Side-chain changes in a nanobody designed against CheW

The target is the chemotaxis protein CheW from Gammaproteobacteria.

Target sequence: MNSNAAQKIDVDLQSEQGVDQYLTFYLAGEEYGINILKVQEIRGWSEATPMPNTPESILGVINLRGTVVPIVELRSHFNLPDAPRGPTTVIIVVKAEEKNGNQRTMGMVVDAVSEVHNIAATDIQPAPQVGDAEDQPAIAGLATMEEHMIIILDVDDLMINRVLGMADEEPTI

Starting nanobody, numbered sequentially along the chain: QLQLVESGGGLVQAGGSMRLSCAASRNIESLLVGWHRQAPGKQRELVAKILFASISYADSVKGRFTISRDNTKNTVYLQMNSLKVEDTAVYYCAALDFSEKTLYWGQGTQVTVSS

All structures and outcomes described here are computational predictions, and none has been tested in the laboratory.

1. The first nanobody mutant has aspartate in place of Leu96 and alanine in place of Glu100, both in CDR3. Predicted binding is far weaker than for the starting design, which remains the reference. Leu96 originally rests against target Ile9, whereas Glu100 has no lasting contact. The mutant cannot be placed reliably on CheW, but putting a charge into a hydrophobic contact is a plausible cause of the loss.

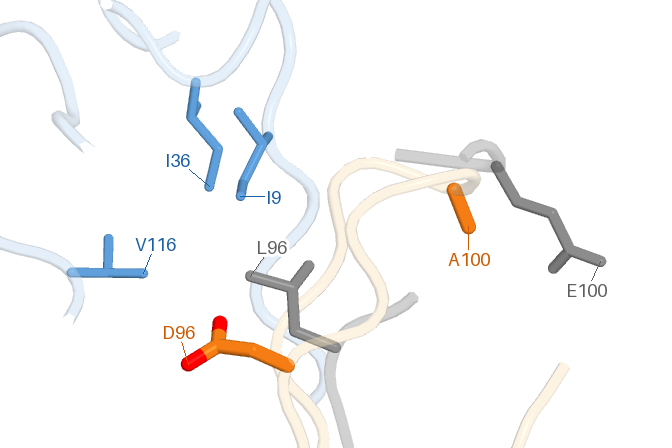
Aspartate in place of Leu96 and alanine in place of Glu100, with old side chains gray, new ones orange, and target Ile9, Ile36 and Val116 blue. These views use one predicted model apiece and draw its polar contacts as dashes; a bond that most other predictions lack is treated as absent in the text.

2. With isoleucine in place of Phe52 and glycine in place of Ser54, both in CDR2, the mutant scores below the reference. The phenyl ring lies against target Ile42, Arg43, Val90 and Val113, of which isoleucine keeps only Arg43 and Val90. Glycine gives up a hydrogen bond to the backbone of target Ser114, and binder Phe98 leaves target Val116. New backbone bonds near the target's N-terminus apparently do not compensate.

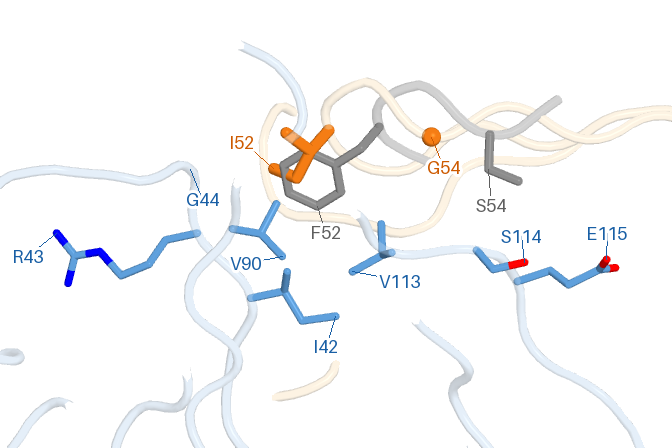
Isoleucine in place of Phe52 and glycine in place of Ser54, near target Ile42, Arg43, Val90, Val113 and Ser114.

3. Phenylalanine in place of Leu51, together with methionine in place of Phe52, is expected to reduce affinity greatly. Both original CDR2 residues contact target Val113. No dependable complex emerges, so the cause is uncertain; since both replacements are hydrophobic, the patch may also demand a particular shape.

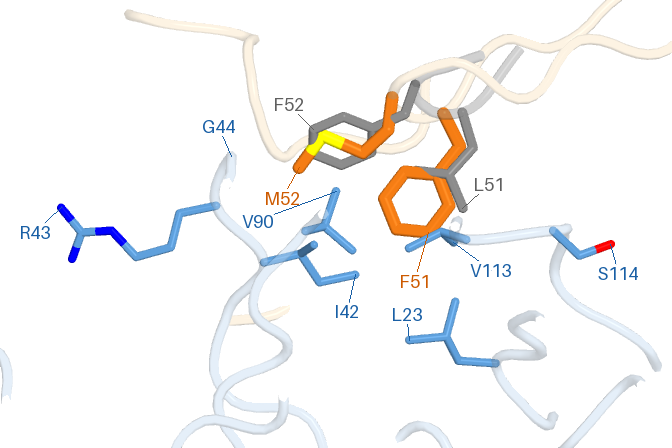
Phenylalanine in place of Leu51 and methionine in place of Phe52, near target Ile42, Val90 and Val113.

4. A mutant with isoleucine in place of Phe52 and threonine in place of Leu103 scores about level with the reference and is not kept. Ile52 again holds only target Arg43 and Val90. In CDR3, position 103 trades a backbone hydrogen bond with target Gln7 for contact with Ile9, while binder Ser54 gains a bond to the backbone of target Val113. This suggests that glycine caused the loss in mutant 2, although Thr103 could be offsetting a cost of isoleucine here.

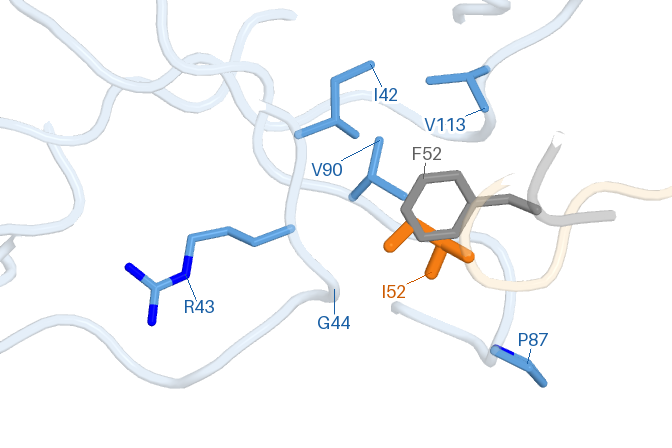
Isoleucine in place of Phe52, beside target Ile42, Arg43, Val90 and Val113.

5. Arginine in place of Lys49 and tyrosine in place of Leu51 make predicted binding much weaker. In the reference, these CDR2 residues form a salt bridge with target Glu115 and a nonpolar contact with Val113, respectively. Arginine preserves the charge, but both replacements are bulkier and may crowd this target strand. The mutant's position is too uncertain to confirm that.

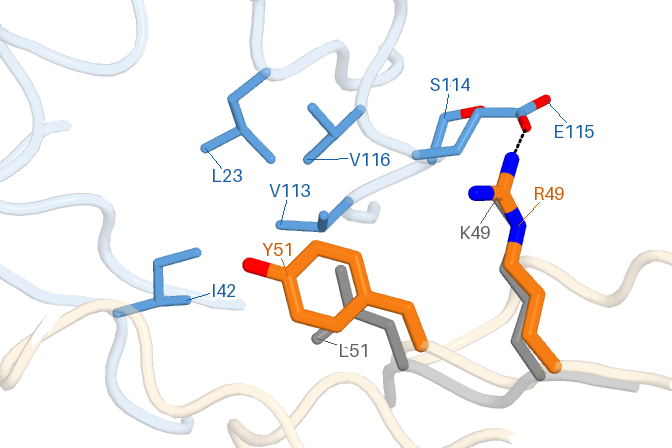
Arginine in place of Lys49 and tyrosine in place of Leu51, near target Val113 and Glu115.

6. Glycine in place of both Ala53 and Ser54, with threonine in place of Asp97, is expected to reduce affinity. Position 53 still only grazes target Thr88, and position 97 has no stable partner before or after. As in mutant 2, Gly54 lacks the bond to target Ser114, and binder Phe98 loses target Val116. The repetition points to a useful role for serine, and the glycines may also loosen CDR2.

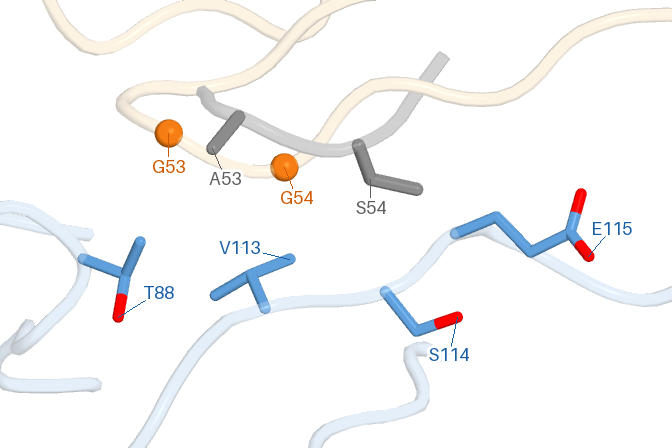
Glycine in place of Ala53 and Ser54, near target Thr88, Val113 and Ser114.

7. With valine in place of both Phe52 and Phe98, the design scores far below the reference. Phe98 in CDR3 normally nestles among target Leu23, Ile36, Val39, Ile42 and Val116, next to the patch covered by Phe52. Short, branched valines probably cannot fill the space the rings vacate, though there is no trustworthy model of the complex to show which loss matters more.

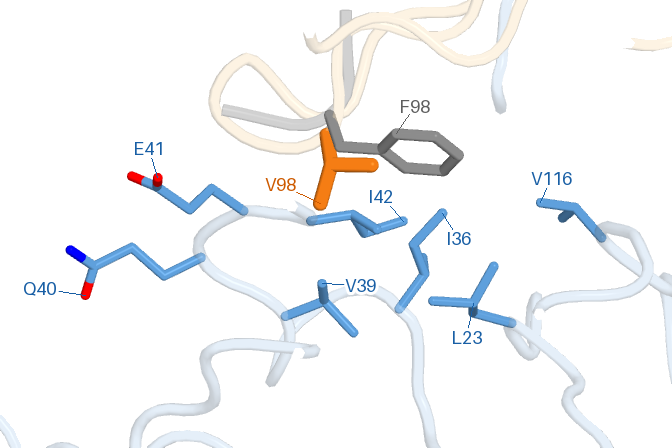
Valine in place of Phe98, among target Leu23, Ile36, Val39, Ile42 and Val116.

8. Isoleucine in place of both Leu32 and Leu96 gives weaker predicted binding. Leu32 in CDR1 sits against target Val116, and Leu96 against target Ile9; the isoleucines only brush these partners. Moving the branch closer to the backbone seems to spoil the fit, despite new backbone hydrogen bonds with target Asn4 and Ala5.

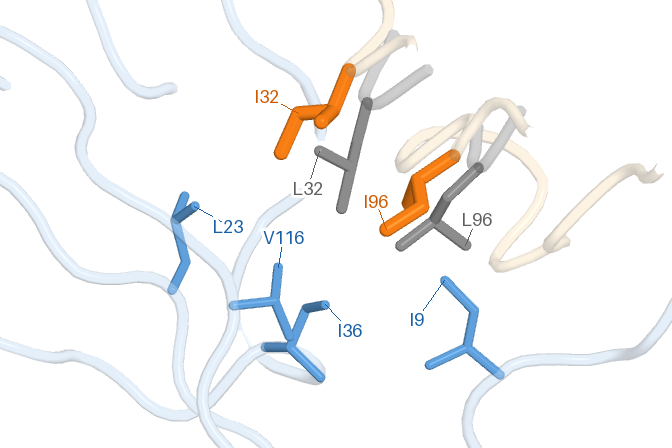
Isoleucine in place of Leu32 and Leu96, near target Ile9, Leu23 and Val116.

9. Leucine in place of Ala53, with threonine in place of Ser56, is expected to enhance affinity, and this mutant becomes the reference. Where alanine scarcely reaches target Thr88, leucine lies against both Pro87 and Thr88 in a target loop. Position 56 remains marginal to target Glu115, while binder Lys49 gains a hydrogen bond to the backbone of target Val116. Leucine's larger nonpolar surface is the likelier contributor, but the two changes are not separated.

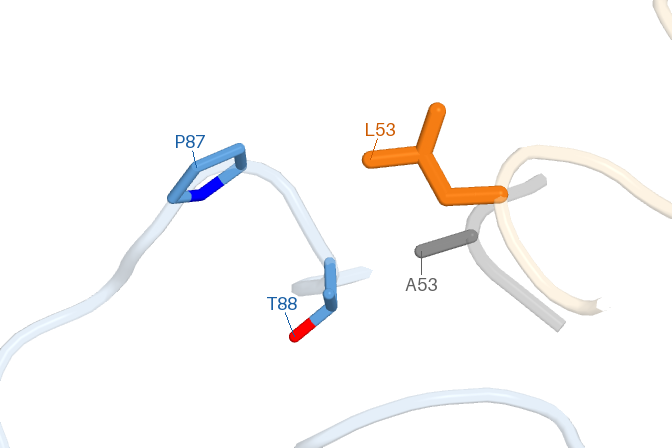
Leucine in place of Ala53, beside target Pro87 and Thr88.

10. The mutant carrying glycine in place of Leu53 and leucine in place of Lys101 scores far below the new reference. Glycine exchanges side-chain packing on the target loop for a backbone bond with Pro87. In CDR3, Lys101 contacts target Leu37 and hydrogen-bonds to the Val39 backbone, whereas leucine engages target Ile9 and Ile36. Binder Leu32 and Lys49 also lose their hold on target Val116, and the new contacts seem a poor trade.

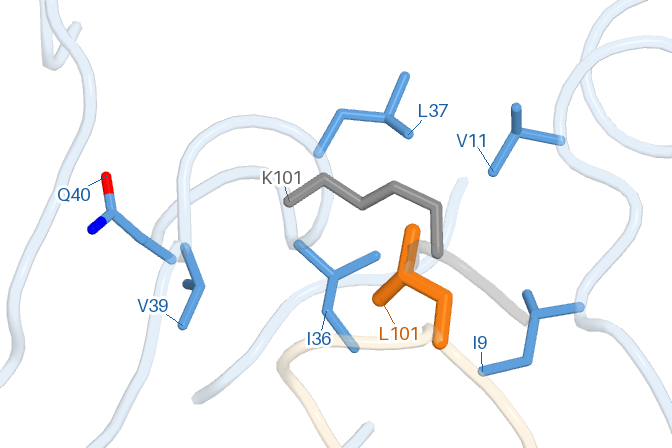
Leucine in place of Lys101, near target Ile9, Ile36, Leu37 and Val39.

11. With methionine in place of Lys49 and leucine in place of Phe52, predicted binding is far weaker. Methionine still lies along target Glu115 but, lacking an amino group, forms neither the salt bridge nor the bond to the Val116 backbone. Leu52 retains target Ile42 and Val90 and loses Arg43 and Val113. Both the missing charge and the reduced coverage may contribute.

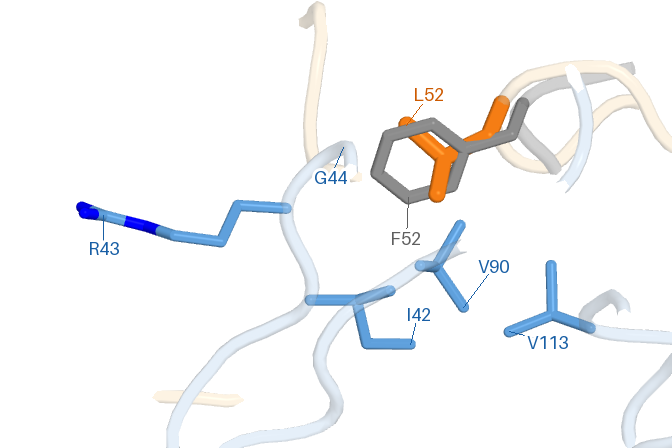
Leucine in place of Phe52, beside target Ile42, Arg43, Val90 and Val113.

12. Valine in place of Leu51, asparagine in place of Leu53 and glutamine in place of Tyr104 are together expected to reduce affinity sharply. Valine keeps target Val113 but no longer reaches Ile42. Asparagine bonds to the backbone of target Pro87, giving up leucine's packing on that loop. Position 104 is peripheral in both designs, so thinner hydrophobic contact across CDR2 is the more probable cause.

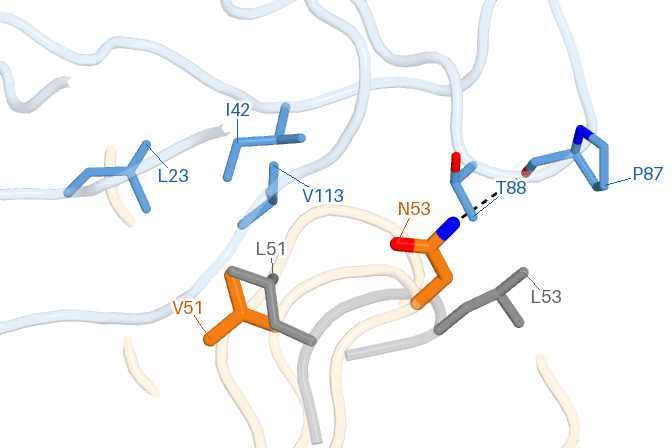
Valine in place of Leu51 and asparagine in place of Leu53, near target Ile42, Pro87, Thr88 and Val113.

13. With tyrosine in place of both Phe52 and Lys101, and isoleucine in place of Thr102, the mutant scores far below the reference. Tyr52 keeps target Val90 and gains Gly44, but loses Ile42, Arg43 and Val113. Tyr101 meets target Val11, Ile36 and Leu37 without lysine's bond to Val39, and Ile102 has no hydroxyl to bond with target Asp10. The whole nanobody shifts, making individual effects hard to assign.

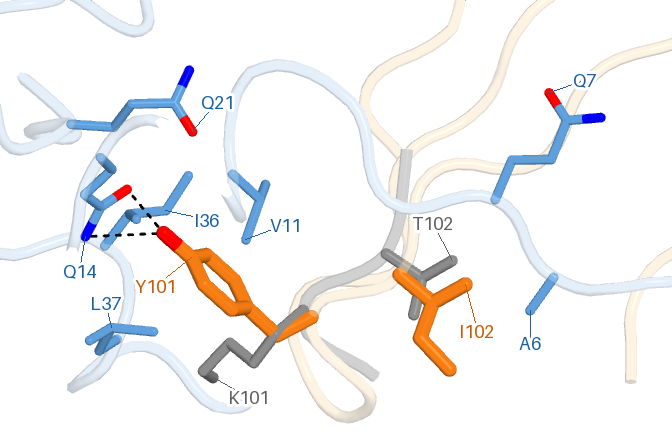
Tyrosine in place of Lys101 and isoleucine in place of Thr102, near target Gln7, Val11, Ile36 and Leu37.

14. Glycine in place of Ser30 and tryptophan in place of Phe52 give stronger predicted binding, and both pass into the reference. Tryptophan keeps target Arg43 and Val90, exchanges Ile42 and Val113 for Gly44, and hydrogen-bonds to the Pro87 backbone. Its indole offers a donor that phenylalanine lacks, which may explain the gain. Gly30 in CDR1 loses a bond to the backbone of target Ile42, while binder Lys101 gains one to target Leu37; neither change can be credited alone.

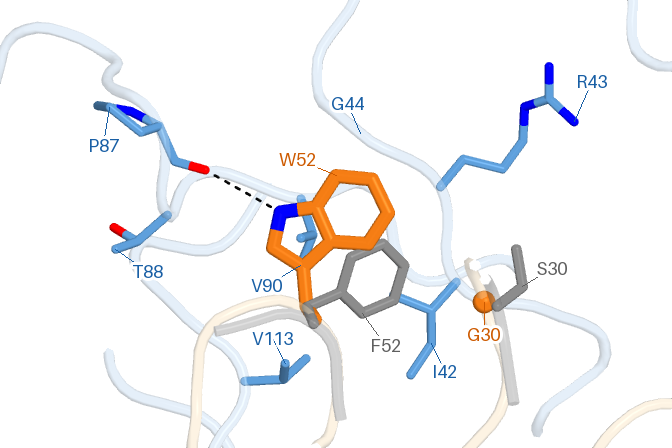
Glycine in place of Ser30 and tryptophan in place of Phe52, near target Ile42, Arg43, Gly44, Pro87 and Val90.

15. Glutamate in place of Thr56, with asparagine in place of Leu96, is expected to reduce affinity greatly. In the reference, Thr56 lies just within reach of target Glu115, and Leu96 skirts target Ile36 and Val116. The mutant has no well-defined binding orientation. Repulsion between the glutamates and a polar amide in nonpolar surroundings are both possible explanations.

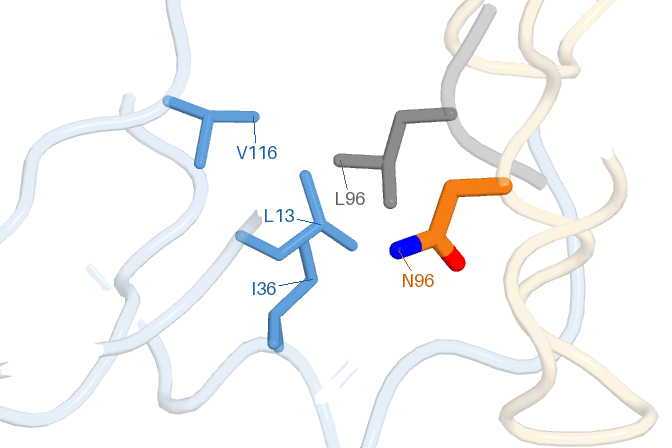
Asparagine in place of Leu96, near target Leu13, Ile36 and Val116.

16. A mutant with tryptophan in place of Leu53 and isoleucine in place of Lys101 scores far below the reference. Trp53 preserves the contacts with target Pro87 and Thr88. Isoleucine, however, merely leans on target Ile36, whereas lysine hydrogen-bonds to the backbone of Ile36, Leu37 and Val39. An amino group suits the carbonyls exposed at the end of a short helix, so its removal is the likelier cause.

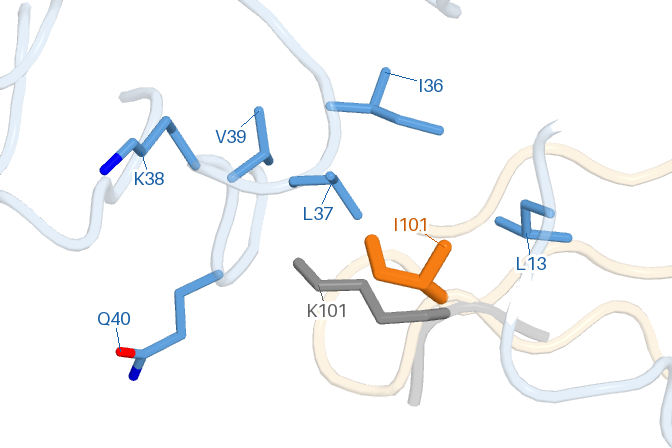
Isoleucine in place of Lys101, beside target Ile36, Leu37 and Val39.

17. With aspartate in place of Leu31 and threonine in place of both Ile55 and Leu103, the mutant scores above the reference and replaces it. Positions 31 and 55 make no persistent contact in either design, and position 103 moves from brushing target Gln7 to brushing Ile9 and Val11. Binder Lys49 regains its bond to the backbone of target Val116, but the contacts of the changed residues do not explain the gain.

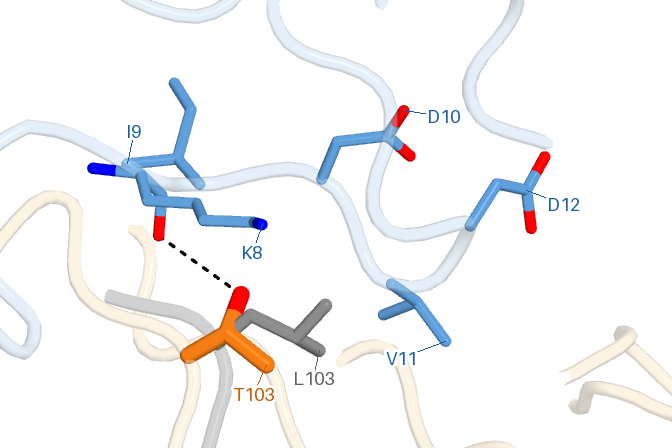
Threonine in place of Leu103, near target Ile9 and Val11.

18. Tyrosine in place of Leu32 and methionine in place of Trp52 leave predicted binding about the same, and the reference stands. Tyrosine keeps target Val116, loses Val11, and adds packing and a hydrogen bond with Glu115. Methionine covers target Ile42, Arg43, Val90 and Val113, as phenylalanine does, but lacks tryptophan's bond to Pro87. Binder Lys49 also loses its bond to target Val116, so gains and losses may cancel.

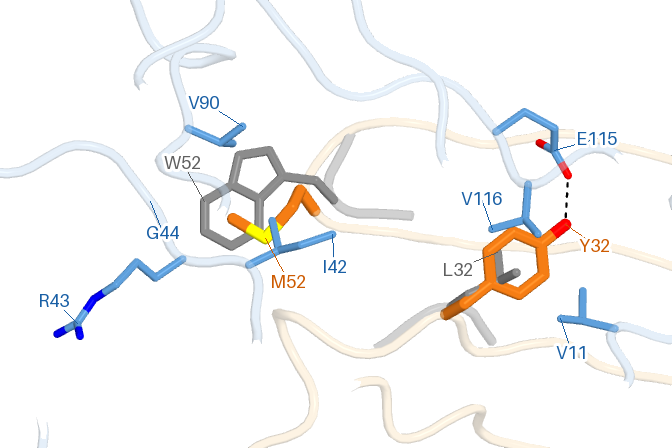
Tyrosine in place of Leu32 and methionine in place of Trp52, near target Ile42, Arg43, Val90, Glu115 and Val116.

The best design is mutant 17, whose predicted binding is far stronger than that of the starting nanobody and whose interface is modelled with confidence. It carries Gly30, Asp31, Trp52, Leu53, Thr55, Thr56 and Thr103.

Final sequence: QLQLVESGGGLVQAGGSMRLSCAASRNIEGDLVGWHRQAPGKQRELVAKILWLSTTYADSVKGRFTISRDNTKNTVYLQMNSLKVEDTAVYYCAALDFSEKTTYWGQGTQVTVSS

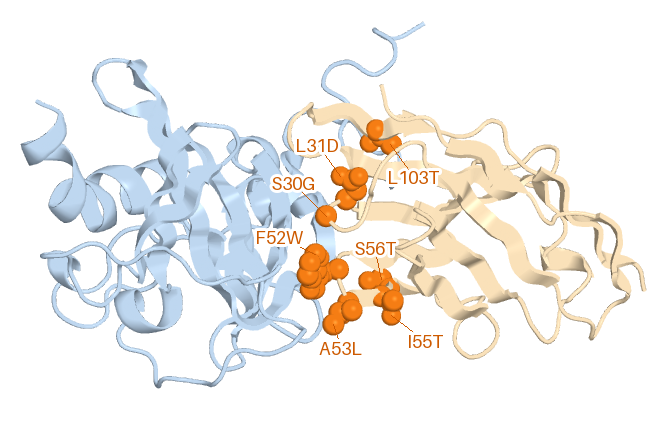
The final complex, with CheW pale blue, the nanobody pale orange and side chains that differ from the start as orange spheres.

The predictions favor a binder that covers the hydrophobic strands of CheW with large, well-fitted side chains. Binder Phe98 meets target Val39, Ile42 and Val116, supported by binder Leu32 and Leu51. At binder position 52, the best design uses tryptophan to combine packing on target Arg43 and Val90 with a bond to Pro87, although isoleucine and methionine are tolerated in some combinations. Binder Leu53 extends this surface onto target Pro87 and Thr88.

Around that core, the favored binder residues are polar: Lys49 for target Glu115 and the Val116 backbone, Ser54 for the backbone of target Ser114, and Lys101 for that of target Leu37 and Val39. The predictions argue against replacing either lysine, shrinking both aromatic residues to valine, putting glycine at 53 or 54, or making position 96 polar. Because every mutant combines changes, these preferences are inferences, best supported where a pattern recurs.